User: The target is a Ricin B lectin domain-containing protein from Physalacriaceae.

Target sequence: MSQNYTYTAQSVETREYVTSTKSDEPDQDVVTADGNGGIPEGATLTFDKPLDKATTDVTIKGINGMYAALPENATSGSNLVWSNDPVSWQVDLTSPDSEVYEIIPKGQDLYWITNQAVGQIVEVKAGKDIMNNENKWTLKKLVG

Starting minibinder: QRFNPLGLTPEEQDELDEIRKDYLEALWQAEEEGASEAVKEAIYAEFDRKREAVLARAEARQQ

Predicted starting complex, target first:
């Protein structure tokens, strides 16, 4: 019961939601979808811990049962992928009043980003190259 | 287990973790106290300087 915590992740920059499909093919890109009609299908993410601290290490699982991860040899500009192998992400609350977070691999200066130029894709980007709010995510717990 | 795409030593990774932890704690405290945007910008600037110092040392080490 208390082992799964469900959230949406909405880009501050684009307003789009991180999504997945039911496909269990590994290494598909982690993408976003438009939220104009409300929370889009596949936008439910399952975290293995609640976001009740300033910084939390979690796995992030899509409706496909796979984990958001980085491909082998990832660098700045690499796309996130859905993987069978769980990976821990450091999720930092950087605006407590508005539930805005940054998401990084622990101990690294790489950030989840999306923006209009990359399209409906989630990438990691080095901190020195971050512009605007492309690395800011509204993470809201789903009422269940 | 732990991703290391920037090729940082365990010590460098720990430095970045501690710098970020201190920043988030300071930011959260400032927000609870109703601090001005200028105070929050100063907290970020300190974080940014410390982070860049670690990354610069790592780049020099990797030459």
């Amino acid at each position: 019961m208390s082992q799964n915590y469900t959230y949406t992740a909405q880009s501050v920059e684009t307003r789009e939601y991180v999504t997945s499909t039911k496909s269990d093919e590994p290494d598909q890109d982690v993408v976003t979808a438009d939220g104009n009609g409300g929370i889009p299908e596949g936008a439910t993410l399952t975290f293995d811990k609640p976001l009740d601290k300033a910084t939390t290490d979690v796995t992030i699982k899509g409706i496909n049962g796979m984990y958001a991860a980085l491909p082998e040899n990832a660098t700045s500009g690499s796309n996130l992928v859905w993987s069978n192998d769980p990976v821990s992400w450091q999720v930092d609350l950087t605006s407590p009043d508005s539930e805005v977070y940054e998401i990084i691999p622990k101990g690294q200066d790489l950030y989840w980003i999306t923006n209009q130029a990359v399209g409906q894709i989630v990438e990691v980007k080095a901190g020195k190259d971050i512009m605007n709010n492309e690395n800011k995510w509204t993470l809201k717990k789903l009422v269940g | 287990q732990r991703f290391n795409p920037l090729g940082l030593t365990p010590e460098e990774q720990d430095e970045l973790d501690e710098i970020r932890k201190d920043y988030l704690e300071a930011l959260w405290q400032a927000e609870e106290e109703g601090a001005s945007e200028a105070v929050k910008e100063a907290i970020y600037a300190e974080f940014d300087r410390k982070r860049e110092a670690v990354l610069a040392r790592a780049e020099a080490r990797q030459q």

Advisor: Every structure and outcome here is computed, and none is measured.

User: The first step is L6Q, in the binder's N-terminal loop. L6 rests against target D109 and L110 and makes a backbone hydrogen bond to Q108. How does the edit affect binding strength?

Advisor: Predicted binding strength increases. Q6 keeps those contacts, packs against target Q108 and hydrogen bonds to the D109 backbone. Binder L8 and L16 also reach Q108 and P5 meets target A74, though F3 loses its backbone bond to Q108. The amide probably helps by pairing with backbone, as leucine's side chain cannot. This variant becomes the parent, the best design so far and the base for further edits.

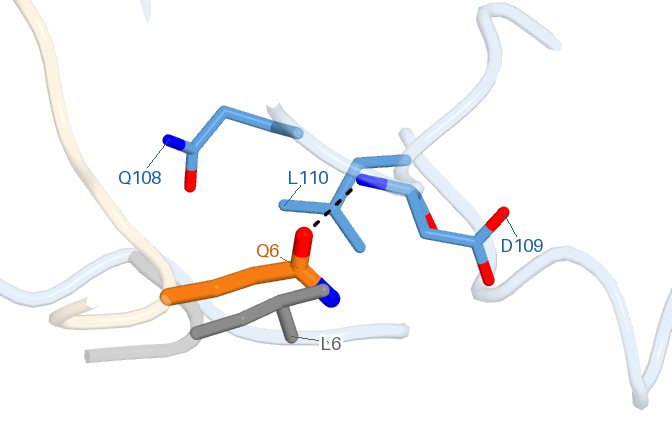
L6Q, with the old side chain gray, the new one orange, and target Q108, D109 and L110 blue. The close-ups each come from a single predicted structure, whose polar contacts are dashed; only those that persist from model to model count as bonds in the text.

User: Next door, P5 sits against target A74, Q108 and L110. What does P5F do to affinity?

Advisor: It lowers predicted affinity sharply, and no reliable bound arrangement emerges. Phenylalanine may be too bulky here, and it gives up proline's restraint on the loop. The parent stays.

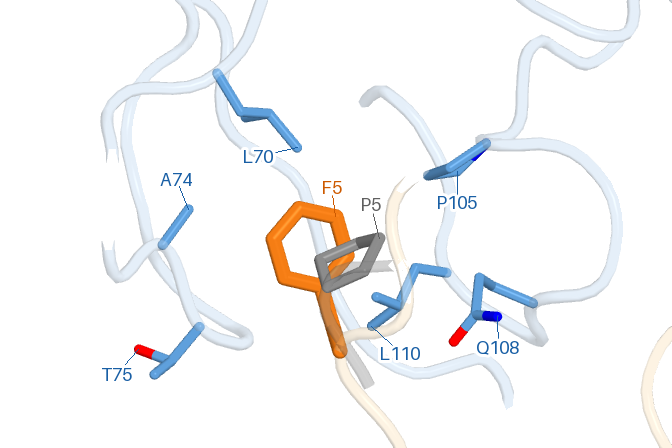
P5F among target L70, A74, Q108 and L110.

User: P5I puts isoleucine in place of that same proline. How does this variant bind compared with the parent?

Advisor: It is predicted to bind far more weakly, so P5 stays. I5 touches target A74, T75 and L110 and makes a backbone hydrogen bond to Q108, but binder Q6, L8 and L16 all stop packing against Q108. This suggests that proline helps position its neighbors.

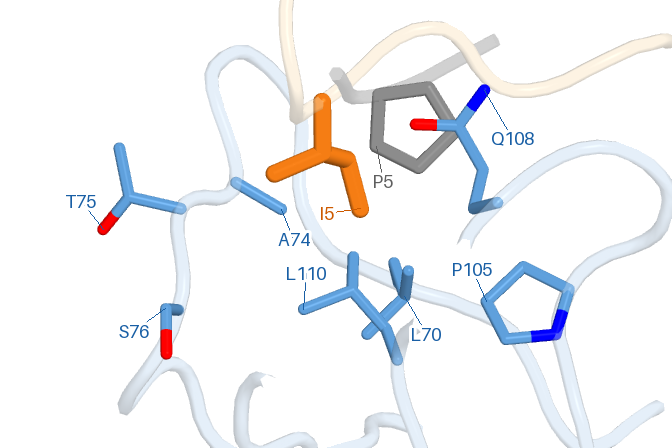
P5I with target A74, T75, Q108 and L110.

User: In binder helix 1, D17 forms a salt bridge with target K106 and a hydrogen bond to the G107 backbone, while L27 grazes T94. What is the impact of D17V/L27I?

Advisor: Computed binding strength increases, and both edits enter the parent. V17 only brushes target Q90, K106 and G107, and I27 still just grazes T94. The contacts don't explain the gain, and neither edit can be credited alone.

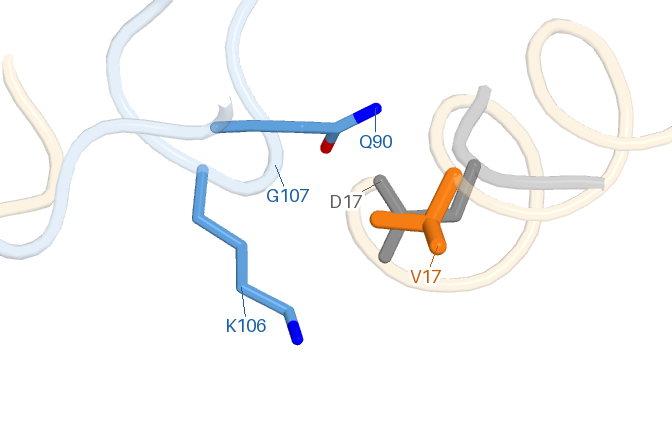
D17V beside target Q90, K106 and G107.

User: Binder Q6 engages target Q108, D109 and L110, and Q13 in helix 1 lies against G107. What does Q6D/Q13R do to affinity?

Advisor: Modelled affinity drops steeply, and the pair is set aside. The binder has no dependable placement. Aspartate might be repelled by target D109, but the long arginine could also be responsible.

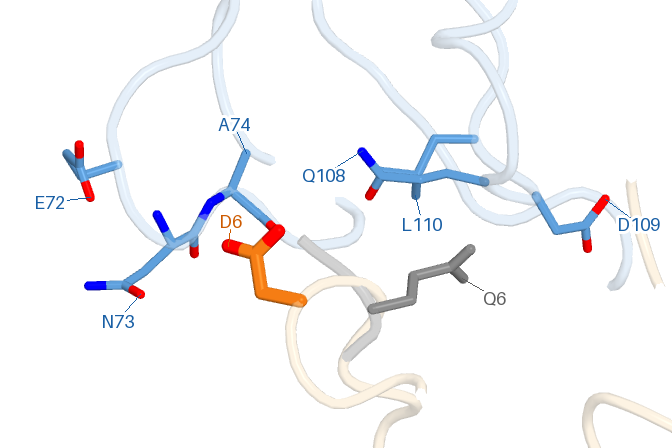
Q6D near target Q108, D109 and L110.

User: Binder P5 now touches target L70 as well as A74, Q108 and L110, and Q13 still meets G107. How does P5L/Q13Y compare with the parent?

Advisor: It is expected to bind much more weakly and is not kept. Its position on the target is uncertain. Losing proline could be enough, given the single edits there, though tyrosine's share is unknown.

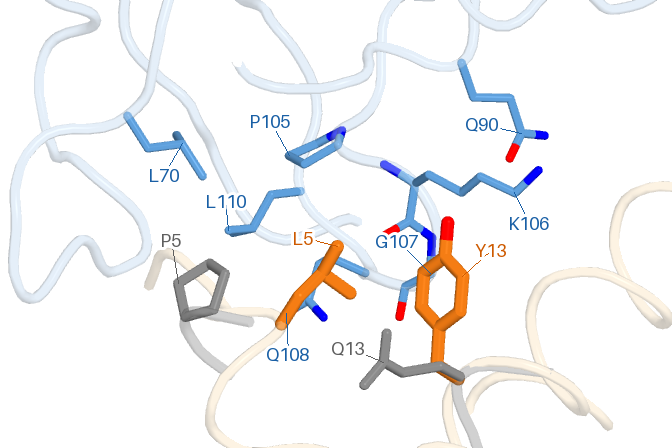
P5L/Q13Y laid onto the parent's pose, with target L70, G107, Q108 and L110.

User: Loop residue N4 hydrogen bonds to target Q108. R20, in helix 1, forms salt bridges with target D92 and E102, lies against I104 and hydrogen bonds to Y111. Identify the impact of N4H/R20V.

Advisor: Predicted binding strength decreases greatly, with no trustworthy complex, so the parent stands. Valine has neither the reach nor the charge to engage that acidic pair. This is a plausible cause, although N4H may contribute.

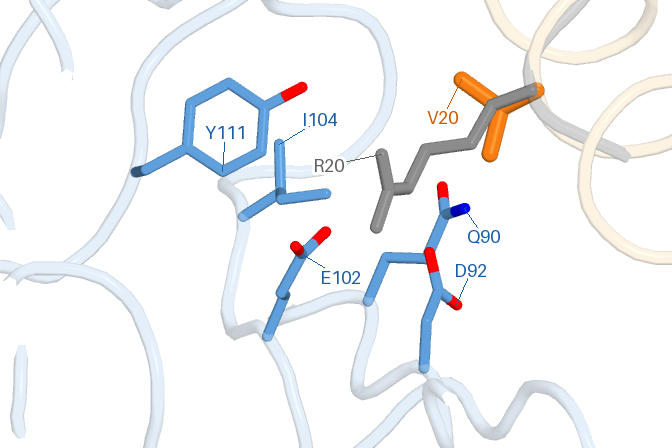
R20V laid onto the parent's pose, with target D92, E102, I104 and Y111.

User: Farther along helix 1, W28 covers target A54, L93, S95 and P96 and hydrogen bonds to the L93 backbone. What does W28Y do to affinity?

Advisor: Nothing meaningful; predicted affinity holds steady, and W28 stays. Y28 keeps the hydrogen bond and the packing on A54, S95 and P96, so another aromatic ring with a donor seems sufficient. Packing on L93 and binder R2's salt bridge to target D85 disappear at no evident cost.

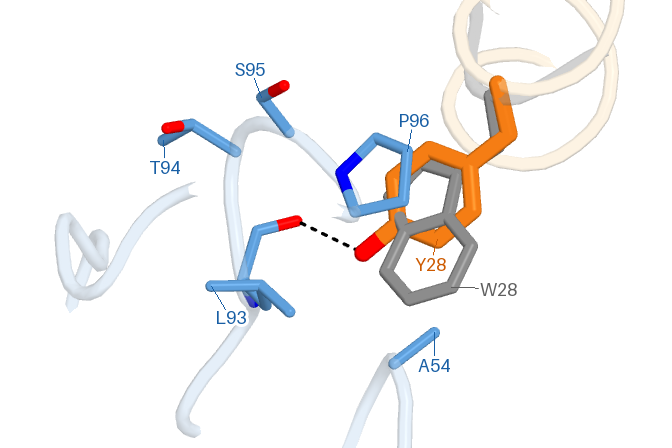
W28Y against target A54, L93, S95 and P96.

User: R20N changes only the arginine that bridges target D92 and E102. Describe its binding relative to the parent.

Advisor: Binding is computed to be far weaker, and no convincing pose is found. Asparagine is polar but short and neutral, so this position probably needs arginine's length, its charge or both. R20 is retained.

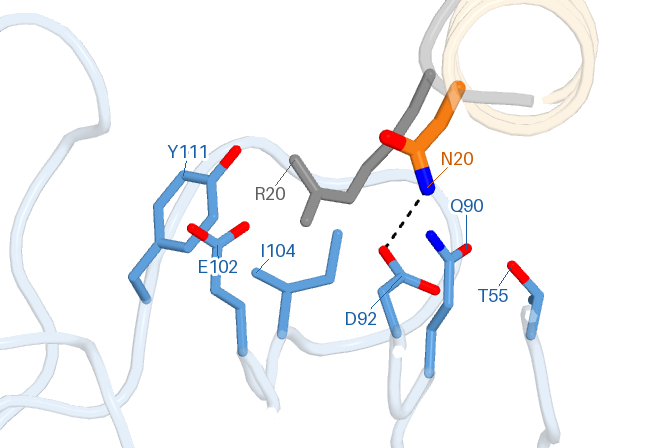
R20N facing target D92, E102, I104 and Y111.

User: In the binder's loop, N4 and Q6 both hydrogen bond to target Q108, and Q6 also bonds to the D109 backbone. How does N4T/Q6R affect binding strength?

Advisor: It falls greatly in the prediction, and neither edit is kept. The complex is too uncertain to assign contacts. Replacing both amides may spoil the hydrogen bond geometry, but their effects can't be separated.

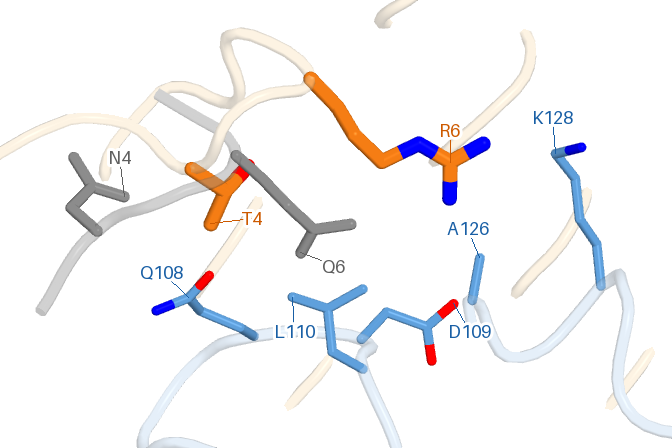
N4T/Q6R with target Q108, D109, L110 and K128.

User: Binder R2, in the loop, pairs with target D85, and W28 lies across A54, L93, S95 and P96. What does R2N/W28I do to affinity?

Advisor: It lowers expected affinity substantially, leaving the parent unchanged. N2 finds no stable partner, and I28 reaches only A54. Binder L24 gains A54, but P5 loses target A74, R51 loses G127, and E31 sits near the like-charged D97. Since the D85 bridge also vanishes harmlessly with W28Y, the missing aromatic ring is the likelier cause, though it isn't isolated.

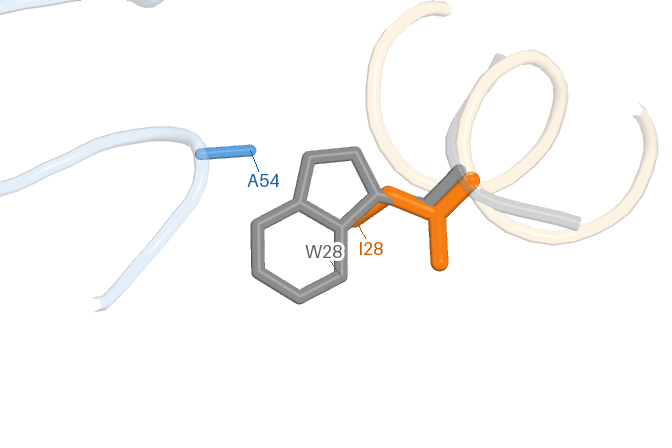
W28I beside target A54, with the parent laid onto the variant's pose.

User: F3, in the binder's loop, rests on target V87. How does F3P bind compared with the parent?

Advisor: It is predicted to bind far more tightly and becomes the parent. P3 contacts target L70 as well as V87, while binder R2 loses its bridge to D85. The compact ring may fit this hydrophobic patch better and stiffen the loop in its bound shape.

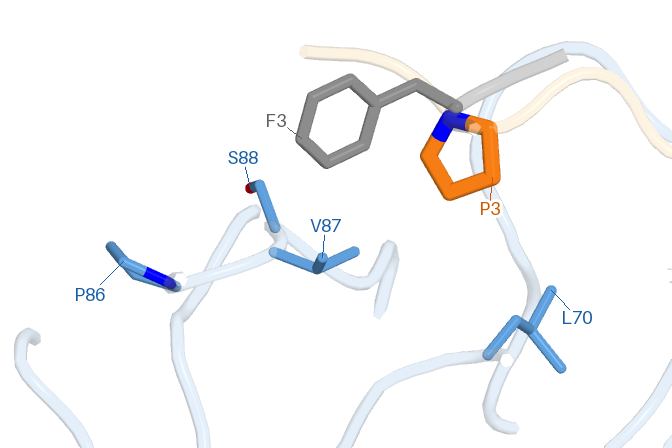
F3P with target L70, P86, V87 and S88.

User: In this parent, P5 nestles among target A74, T75, Q108 and L110. What is the impact of P5A?

Advisor: Modelled binding strength decreases sharply, so P5 remains. A5 touches only A74, binder N4 loses its hydrogen bond to Q108, and Q6 and L8 stop packing there. A small residue fares badly just as larger ones do, which points to proline's shape and rigidity.

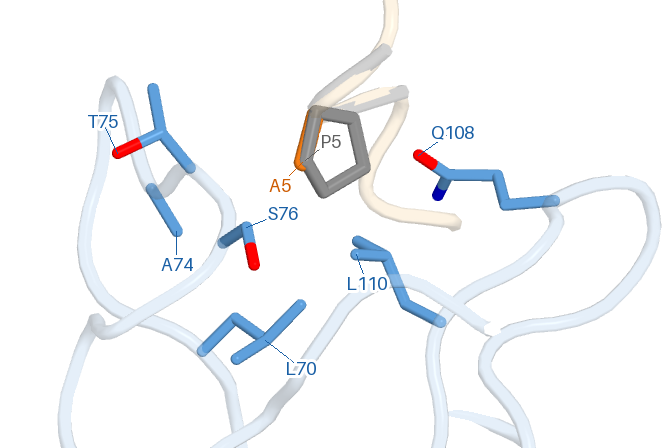
P5A among target A74, T75, Q108 and L110.

User: P3L/P5D replaces both loop prolines, the one on target L70 and V87 and the one by A74, T75, Q108 and L110. What happens to affinity?

Advisor: Predicted affinity falls a long way, with no well-defined complex, and both prolines stay. The loop probably loosens, and aspartate brings a charge to a largely nonpolar spot. Either edit could contribute.

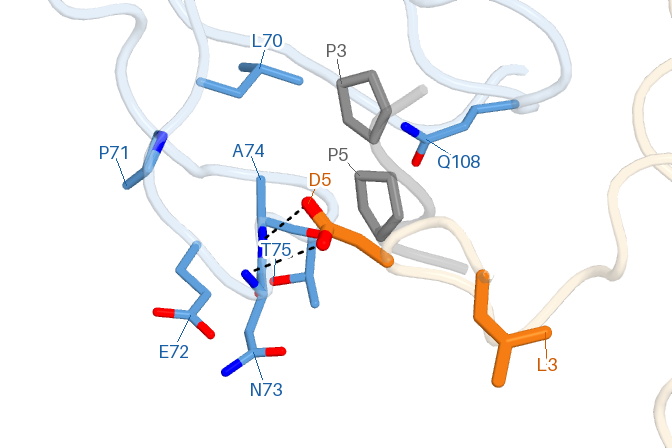
P3L/P5D near target L70, A74, T75 and Q108.

User: L24, in binder helix 1, leans on target D92. How does L24T compare with the parent?

Advisor: It is expected to bind far more weakly and is dropped. T24 touches target A54 instead. Binder R20 trades its salt bridges with D92 and E102 for one with D109, and R51 loses its hydrogen bond to target Y111. Leucine's bulk seems to brace this polar network.

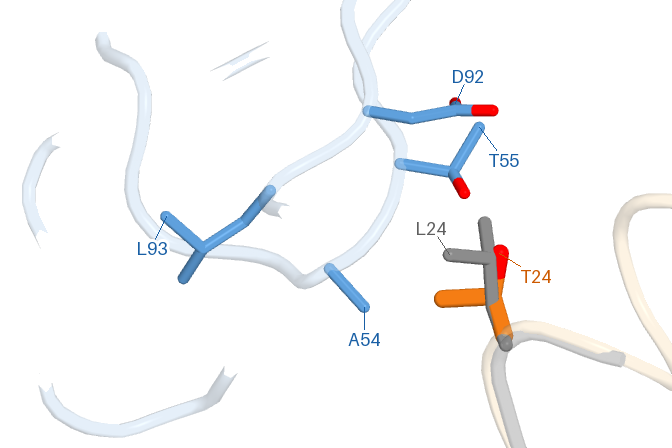
L24T with target A54, T55, D92 and L93.

User: E32, near the end of binder helix 1, only skims target P96. How does E32L affect binding strength?

Advisor: Predicted binding strength is essentially unaffected, so E32 stays. L32 does settle against P96, but this contact may be too peripheral to matter.

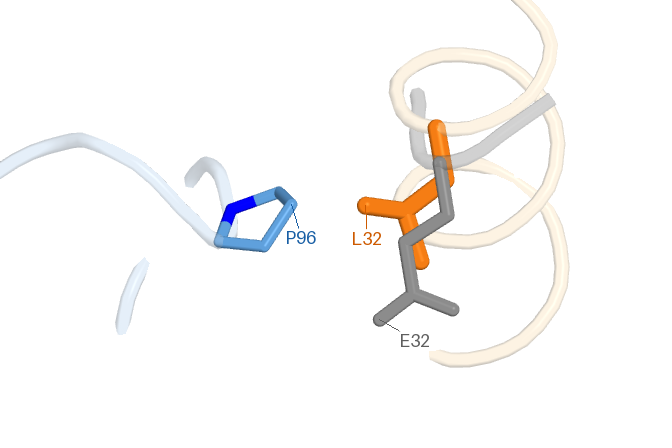
E32L beside target P96.

User: Which design ranks best overall?

Advisor: The F3P/L6Q/D17V/L27I variant, which has a confidently modelled interface and is predicted to bind far better than the start.

Its sequence: QRPNPQGLTPEEQDELVEIRKDYLEAIWQAEEEGASEAVKEAIYAEFDRKREAVLARAEARQQ

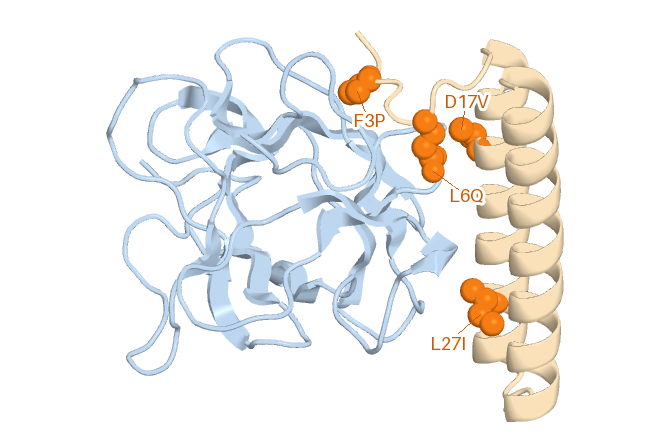
The whole final complex, with the target pale blue, the binder pale orange and side chains that differ from the start as orange spheres.

User: What does this target want from a binder?

Advisor: In the binder's loop, the predictions favor proline at 3, against target L70 and V87, and at 5, against A74, T75, Q108 and L110. They favor glutamine at 6 to bond with the D109 backbone, alongside N4 bonding to Q108.

In helix 1 they favor long, positive R20 at target D92 and E102, leucine beside it at 24, and tryptophan or tyrosine at 28 to cover A54 and P96 and bond to the L93 backbone. The salt bridges from binder positions 2 and 17 appear dispensable, and 32 accepts glutamate or leucine. In helix 2, R51 and L55 meet target D109, though no edit tests them.

The predictions argue most clearly against replacing P5 or shortening R20 or L24. On the less certain evidence of paired edits, they also disfavor a charge at 6 and a nonaromatic residue at 28.